The target is a glyoxalase-like domain-containing protein.

Target sequence: MTDRLEAVHRSRLFGIFIDTPVAQAGSAASFWSAALGVPARPVAGEEQFTALDGAVPGLTVDVQAVDDAPRYHVDIETDDVPAEVARLTALGAEPVSRWLDCHTLRAPGGHLLCVVPVHSDQETFERLARTWP

Starting nanobody, numbered sequentially along its chain: QVKLEESGGGSVQAGGSLRLSCAASGHTPGLIAVGWFRQVPGKEREGVARIFPRFLSTWYADSVRDRFTISQDNAKNTVYLQMNSLKLEDTAIYYCTLRQRLYGGDGEAYDVWGQGTQVTVSS

Modelled complex:
């Protein structure tokens, strides 16, 4: 028996993204910066992103300029992408697309989320991740 | 290691169309953006179009907006650049590139590059 479906894996909420139409992205970044009491920092090289550094310790919070409707989406990072996708699908998420190791799912209620390999440093991931099962 | 392989370049008359392809293979610890830069000899590279799969968005340089369309085929890990209404000024070497991290790292935002494919637009 080489099946490790019973194997432990870990995941955490990595990021929350405030997707805002381009025309309002600047005022949204200013609003969230003031509302959360943290600086708004434009991301070098990717002008549509503004980071809200320190809004939530250990969590990425960005405003993203988008060319459609306002929305929120989240990233979950994990040390076992297939296991985490399976776990979330069993909870009712539906697969939408996949690009390499990045899986986009739709949660019950209609919001999109992405499941990705660990992106944060190992210490942060190990400190903040939950273990499954 | 993720690798990028471009194809689809060539010569076309002004007003014509071409479709570039960029196939991604391998493994990456992160995926922020994949897309296209172009370079005219003697000038700096400039961004053309990018798709952000995790962020459900795209970006286009003003000079190509409404003429070029970037899209993806998730089953093949491939990004396409449909270039319509081509102009002489679109002549360049087009490079597929991928950005693995949104924050941190060194000064190079895009650190995975294809070999480049020539696009030549003639009158």
């Amino acid at each position: 028996m080489t099946d490790r479906l019973e194997a432990v894996h870990r995941s955490r909420l990595f990021g929350i993204f405030i997707d805002t139409p381009v025309a309002q992205a600047g005022s949204a970044a200013s609003f969230w910066s003031a509302a959360l009491g943290v600086p708004a920092r434009p991301v070098a090289g990717e002008e549509q992103f503004t980071a809200l550094d320190g809004a939530v310790p250990g969590l990425t919070v960005d405003v993203q300029a988008v060319d459609d409707a306002p929305r929120y989406h989240v990233d979950i990072e994990t040390d076992d992408v297939p296991a985490e996708v399976a776990r979330l699908t069993a909870l009712g998420a539906e697969p939408v697309s996949r690009w390499l190791d990045c899986h986009t799912l739709r949660a019950p209620g209609g919001h999109l989320l992405c499941v990705v390999p660990v992106h944060s440093d190992q210490e942060t991931f190990e400190r903040l991740a939950r273990t499954w099962p | 290691q993720v690798k990028l392989e471009e194809s689809g370049g060539g010569s076309v008359q002004a007003g014509g169309s071409l479709r570039l392809s960029c196939a991604a293979s391998g493994h990456t610890p992160g995926l922020i953006a994949v897309g296209w830069f172009r370079q005219v000899p003697g000038k700096e590279r400039e961004g053309v179009a990018r798709i952000f799969p995790r962020f459900l968005s795209t970006w286009y340089a003003d000079s190509v907006r409404d003429r070029f369309t970037i899209s993806q085929d998730n089953a093949k890990n491939t990004v396409y650049l449909q270039m319509n209404s081509l102009k002489l000024e679109d002549t360049a070497i087009y490079y597929c590139t991928l950005r693995q991290r949104l924050y941190g790292g060194d000064g190079e935002a895009y650190d995975v590059w294809g070999q480049g494919t020539q696009v030549t637009v003639s009158s």

Every structure and binding verdict here is a prediction from modelling, not a measurement.

What's the binding verdict on S to L at position 57, in the binder's CDR2?

Unfavorable: predicted binding is weaker, so the starting nanobody remains the working design. S57 hydrogen-bonds to target Q64, which a leucine side chain cannot do. Losing that bond may be the cost, though the mutant cannot be placed reliably on the target.

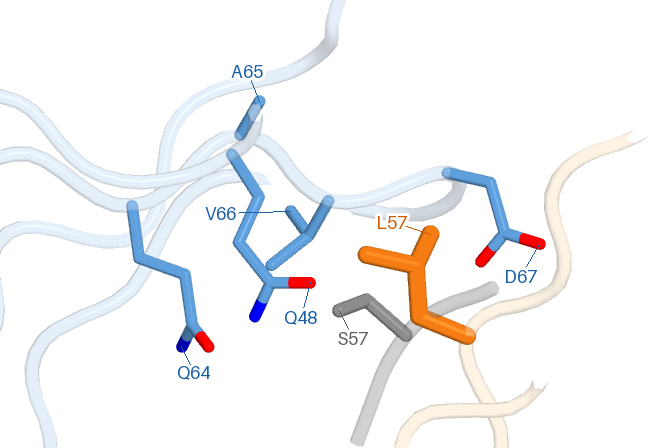
S to L at position 57 near target Q64, V66 and D67, with the old side chain gray, the new one orange and target residues blue. These views use one predicted model apiece and draw its polar contacts as dashes; the text counts only contacts that most of the models share.

How do four CDR2 swaps together compare with the working design: P to V at position 53, R to N at 54, F to R at 55 and W to F at 59?

The mutant is predicted to underperform it by a wide margin and is dropped. Beforehand, R54 forms a salt bridge with target D75, and F55 lies against target F17, F49, Q64 and H73, while P53 and W59 make little or no contact. Putting a charge in that largely aromatic patch could be costly, but no dependable pose emerges and no single swap can be blamed.

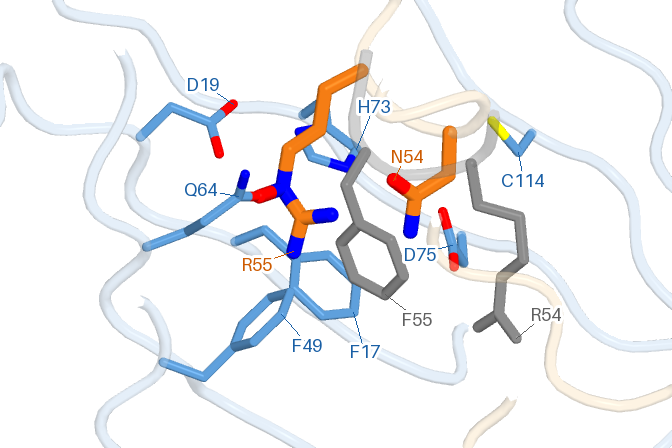
F to R at position 55 and R to N at 54, with target F17, F49, H73 and D75.

Is binding gained or reduced with L to H at position 102, in CDR3?

Reduced, by prediction, so leucine stays. L102 rests against target V43, E46 and F49. The more polar histidine probably suits this partly greasy surface less well, although the mutant's pose is too uncertain to show its contacts.

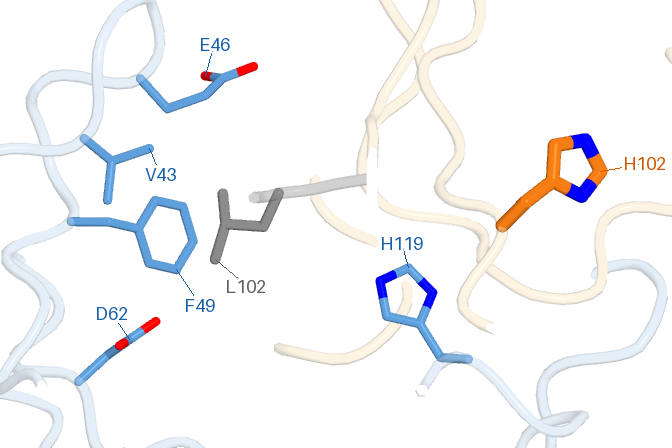
L to H at position 102, laid onto the earlier design's pose beside target V43, E46 and F49.

Would it help or hurt to combine T to V at position 28 in CDR1, P to V at 53 and R to H at 54 in CDR2, and A to V at 109 in CDR3?

It is predicted to help greatly, and this mutant becomes the working design. Each valine finds packing where there was little or none: V28 on target L100, V53 on target W99 and C102, and V109 on target G45 and E46. H54 gives up arginine's salt bridge to target D75, stays against C114 and makes a backbone hydrogen bond with T104.

The whole binder also shifts, bringing its I32 against target E46 and breaking the salt bridge from its R50 to that residue. Added nonpolar contact plausibly drives the gain, but the credit belongs to the four swaps as a group.

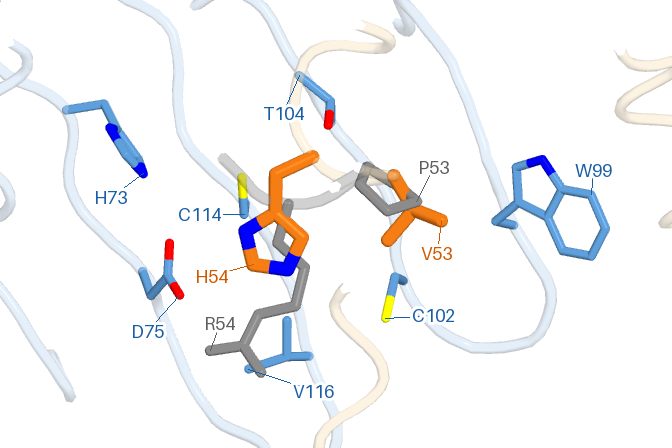
R to H at position 54 and P to V at 53, with target D75, W99, C102, T104 and C114.

Can you tell me whether V to W at position 53 damages the interface?

Yes, predicted binding suffers badly, and valine is kept. Tryptophan retains valine's contacts with target W99 and C102 and reaches R98 too. Yet despite new contacts elsewhere, hydrogen bonds are lost from binder H54 to target T104 and from binder Q72 to target W99. The large ring may disturb a fit that the compact valine allows.

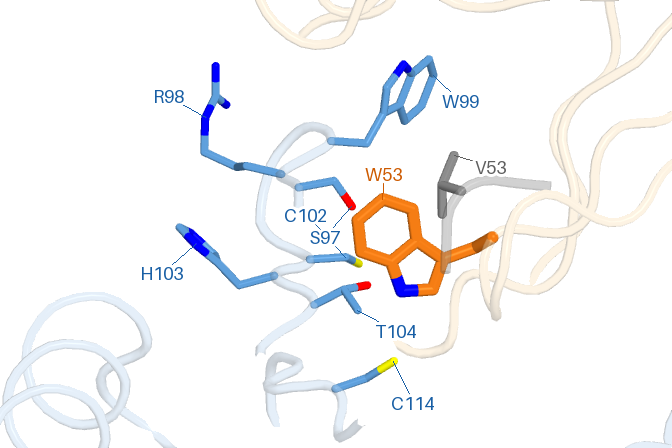
V to W at position 53, with target R98, W99, C102 and T104.

What's the verdict on G to F at position 26, in CDR1?

Strongly unfavorable: predicted binding is much weaker, so glycine stays. Like glycine, phenylalanine only grazes target L100. The binder shifts, and although its H54 gains target F17 and F49, its H27 loses target D101 and P117 and its V28 leaves target L100. The loop may need glycine's small size or backbone freedom to position these neighbors.

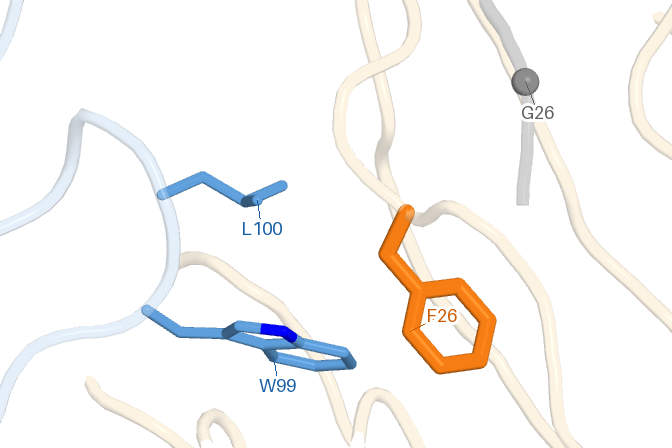
G to F at position 26 near target W99 and L100, with the old binder laid onto the new pose.

How does F to T at position 55, in CDR2, measure up against the working design?

It is predicted to outperform it, and the swap is carried forward. In the current pose, F55 leans on target R71, H73 and L112. Threonine instead sits against target Q64 and V66 and makes a backbone hydrogen bond with R71.

Nearby, binder V53 takes over the backbone bond to target T104 from H54, which now bonds to target D75, and binder S57 bonds to the backbone of target D67. The smaller residue seems to let the loop settle into a better polar network.

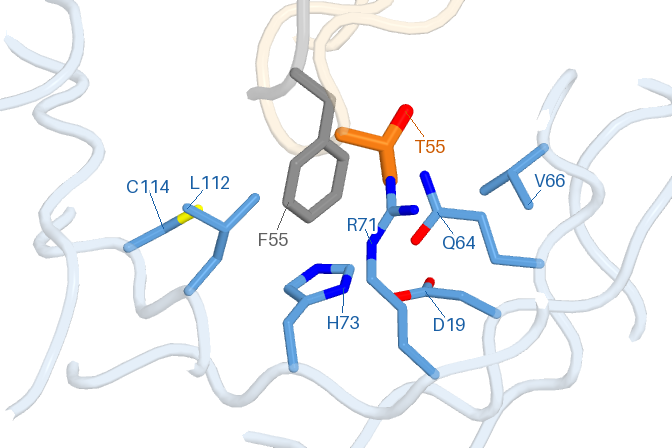
F to T at position 55, with target Q64, V66, R71, H73 and L112.

Is binding gained or reduced with F to D at position 52, in CDR2?

Neither; the prediction is about the same, and F52 remains. Its packing against target Q48 gives way to hydrogen bonds from aspartate to target Q48 and Q64, while binder T55 loses its contact with Q64. The polar gains may simply offset the lost packing and the cost of drawing a charge out of water.

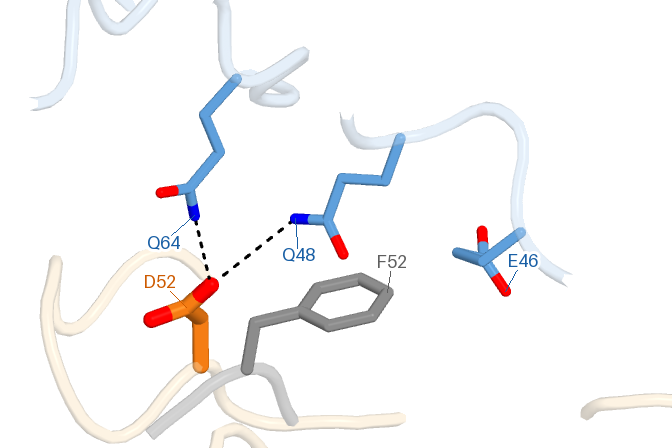
F to D at position 52, with target E46, Q48 and Q64.

Would H to R at position 54, restoring the starting residue, help or hurt the interaction?

Hurt, in the model, so histidine is retained. Both residues touch target C102 and C114, and arginine replaces the hydrogen bond to target D75 with a salt bridge. These contacts do not explain the decline, though a long, charged side chain may be harder to accommodate here.

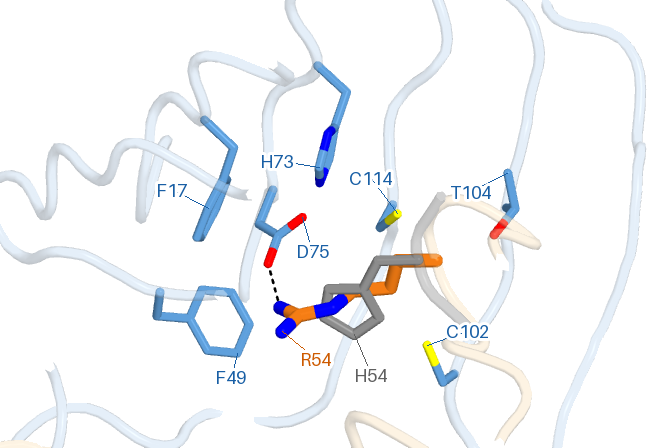
H to R at position 54, with target D75, C102 and C114.

Does G to H at position 30, in CDR1, damage the interface?

Yes, binding is expected to suffer greatly, and the swap is discarded. Glycine just brushes target H119, whereas histidine hydrogen-bonds to it and presses against both it and target F14. Over in CDR2, however, T55 loses its hold on target Q64 and R71, and S57 loses its bond to the backbone of target D67. Making room for the ring appears to cost more than its own contacts return.

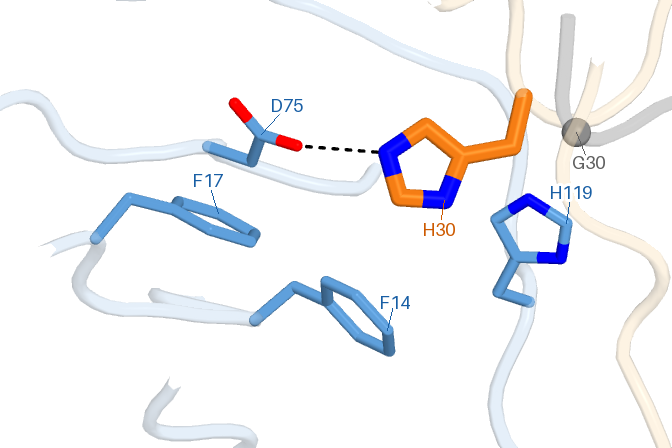
G to H at position 30, with target F14 and H119.

What's the binding verdict on G to D at position 107, in CDR3?

Favorable: predicted binding is stronger, and D107 joins the working design. Glycine hardly reaches target V43, while aspartate lies against target R41 and forms a salt bridge with it. Giving that arginine an acidic partner is a plausible source of the gain.

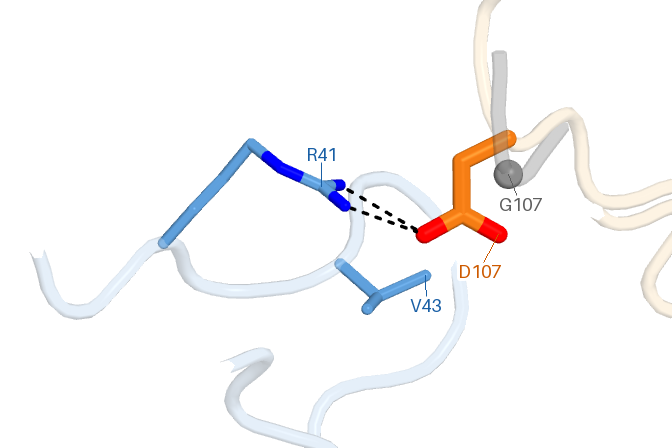
G to D at position 107, with target R41 and V43.

How does G to V at position 104, also in CDR3, compare with the working design?

It is predicted to roughly match it, so the swap is not adopted. Glycine has no lasting contact with the target, and valine reaches target S120 and D121. Those polar residues probably offer a nonpolar side chain little reward.

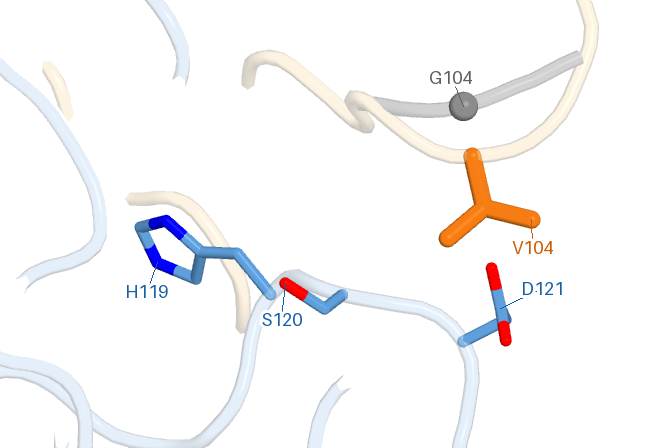
G to V at position 104, with target H119, S120 and D121.

Is binding gained or reduced with R to Q at position 99, in CDR3?

Reduced, according to the prediction, and arginine stays. Binder R99 forms a salt bridge with target E46 and a hydrogen bond to the backbone of target G45. Glutamine still hydrogen-bonds to E46 but has neither the charge nor the G45 bond. Binder R50 picks up a salt bridge to E46, apparently too little to cover these losses and some lost packing in CDR1 and CDR2.

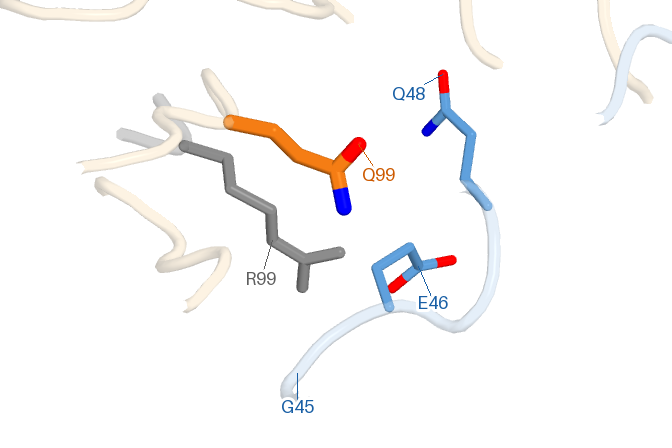
R to Q at position 99, with target G45 and E46.

Would G to T at position 30 help or hurt?

Neither, really: predicted binding is much the same, and the working design keeps glycine. Threonine makes fuller contact with target H119, and its CDR1 neighbors add contacts with target D101 and P117. Unlike histidine, it leaves the CDR2 contacts intact, which suggests room for a modest side chain but no benefit from one.

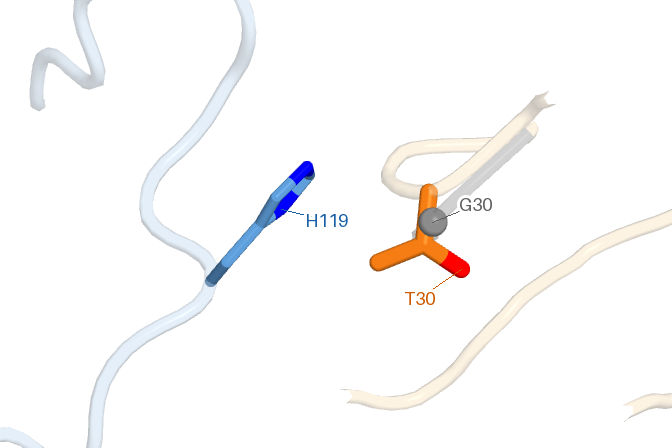
G to T at position 30, with target H119.

Can you tell me whether D to K at position 107 damages the interface?

No, binding is predicted to hold about level, and D107 stays. Lysine loses the salt bridge to target R41 and finds no stable contact, but binder E108 steps in to pair with R41 and touch target V43. That handover may explain why the charge reversal is tolerated: R41 seems to accept an acidic partner from either position.

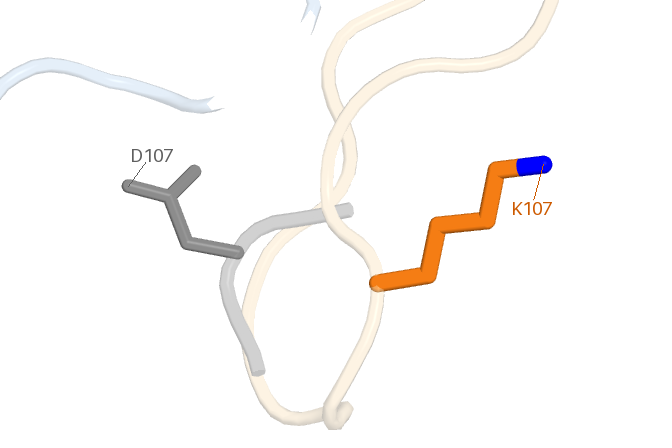
D to K at position 107, with the old binder laid onto the new pose and no target residue close enough to draw.

Which design comes out best overall?

It is the working design carrying T to V at position 28, P to V at 53, R to H at 54, F to T at 55, G to D at 107 and A to V at 109. Its predicted binding is far better than that of the start, and its interface is modelled with confidence.

Final sequence: QVKLEESGGGSVQAGGSLRLSCAASGHVPGLIAVGWFRQVPGKEREGVARIFVHTLSTWYADSVRDRFTISQDNAKNTVYLQMNSLKLEDTAIYYCTLRQRLYGGDDEVYDVWGQGTQVTVSS

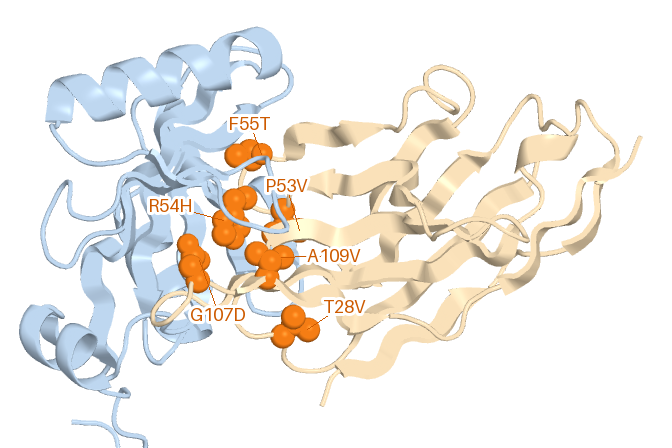
The whole final complex, with the target pale blue, the binder pale orange and side chains that differ from the start as orange spheres.

What does this target want from a binder?

The predictions favor compact nonpolar side chains around target W99 and L100, supplied by binder A24, V28, L31, V34, V53 and V79. Hydrogen bonds from binder H27 and framework Q72, N74 and N77 border that patch. In CDR2 they favor histidine over arginine at 54, facing target D75, and threonine over phenylalanine at 55, against target Q64 and V66. Serine at 57, which ends up bonded to target D67, and leucine at 102 each beat the one alternative tried in the starting design.

In CDR3 the predictions favor complementary charges: arginine at 99 for target E46, with V109 packed alongside, and an acidic residue at 107 or 108 within reach of target R41. They disfavor removing the charge at binder position 99 and, above all, placing bulky rings at 26, 30 or 53, where contacts gained come with established hydrogen bonds lost.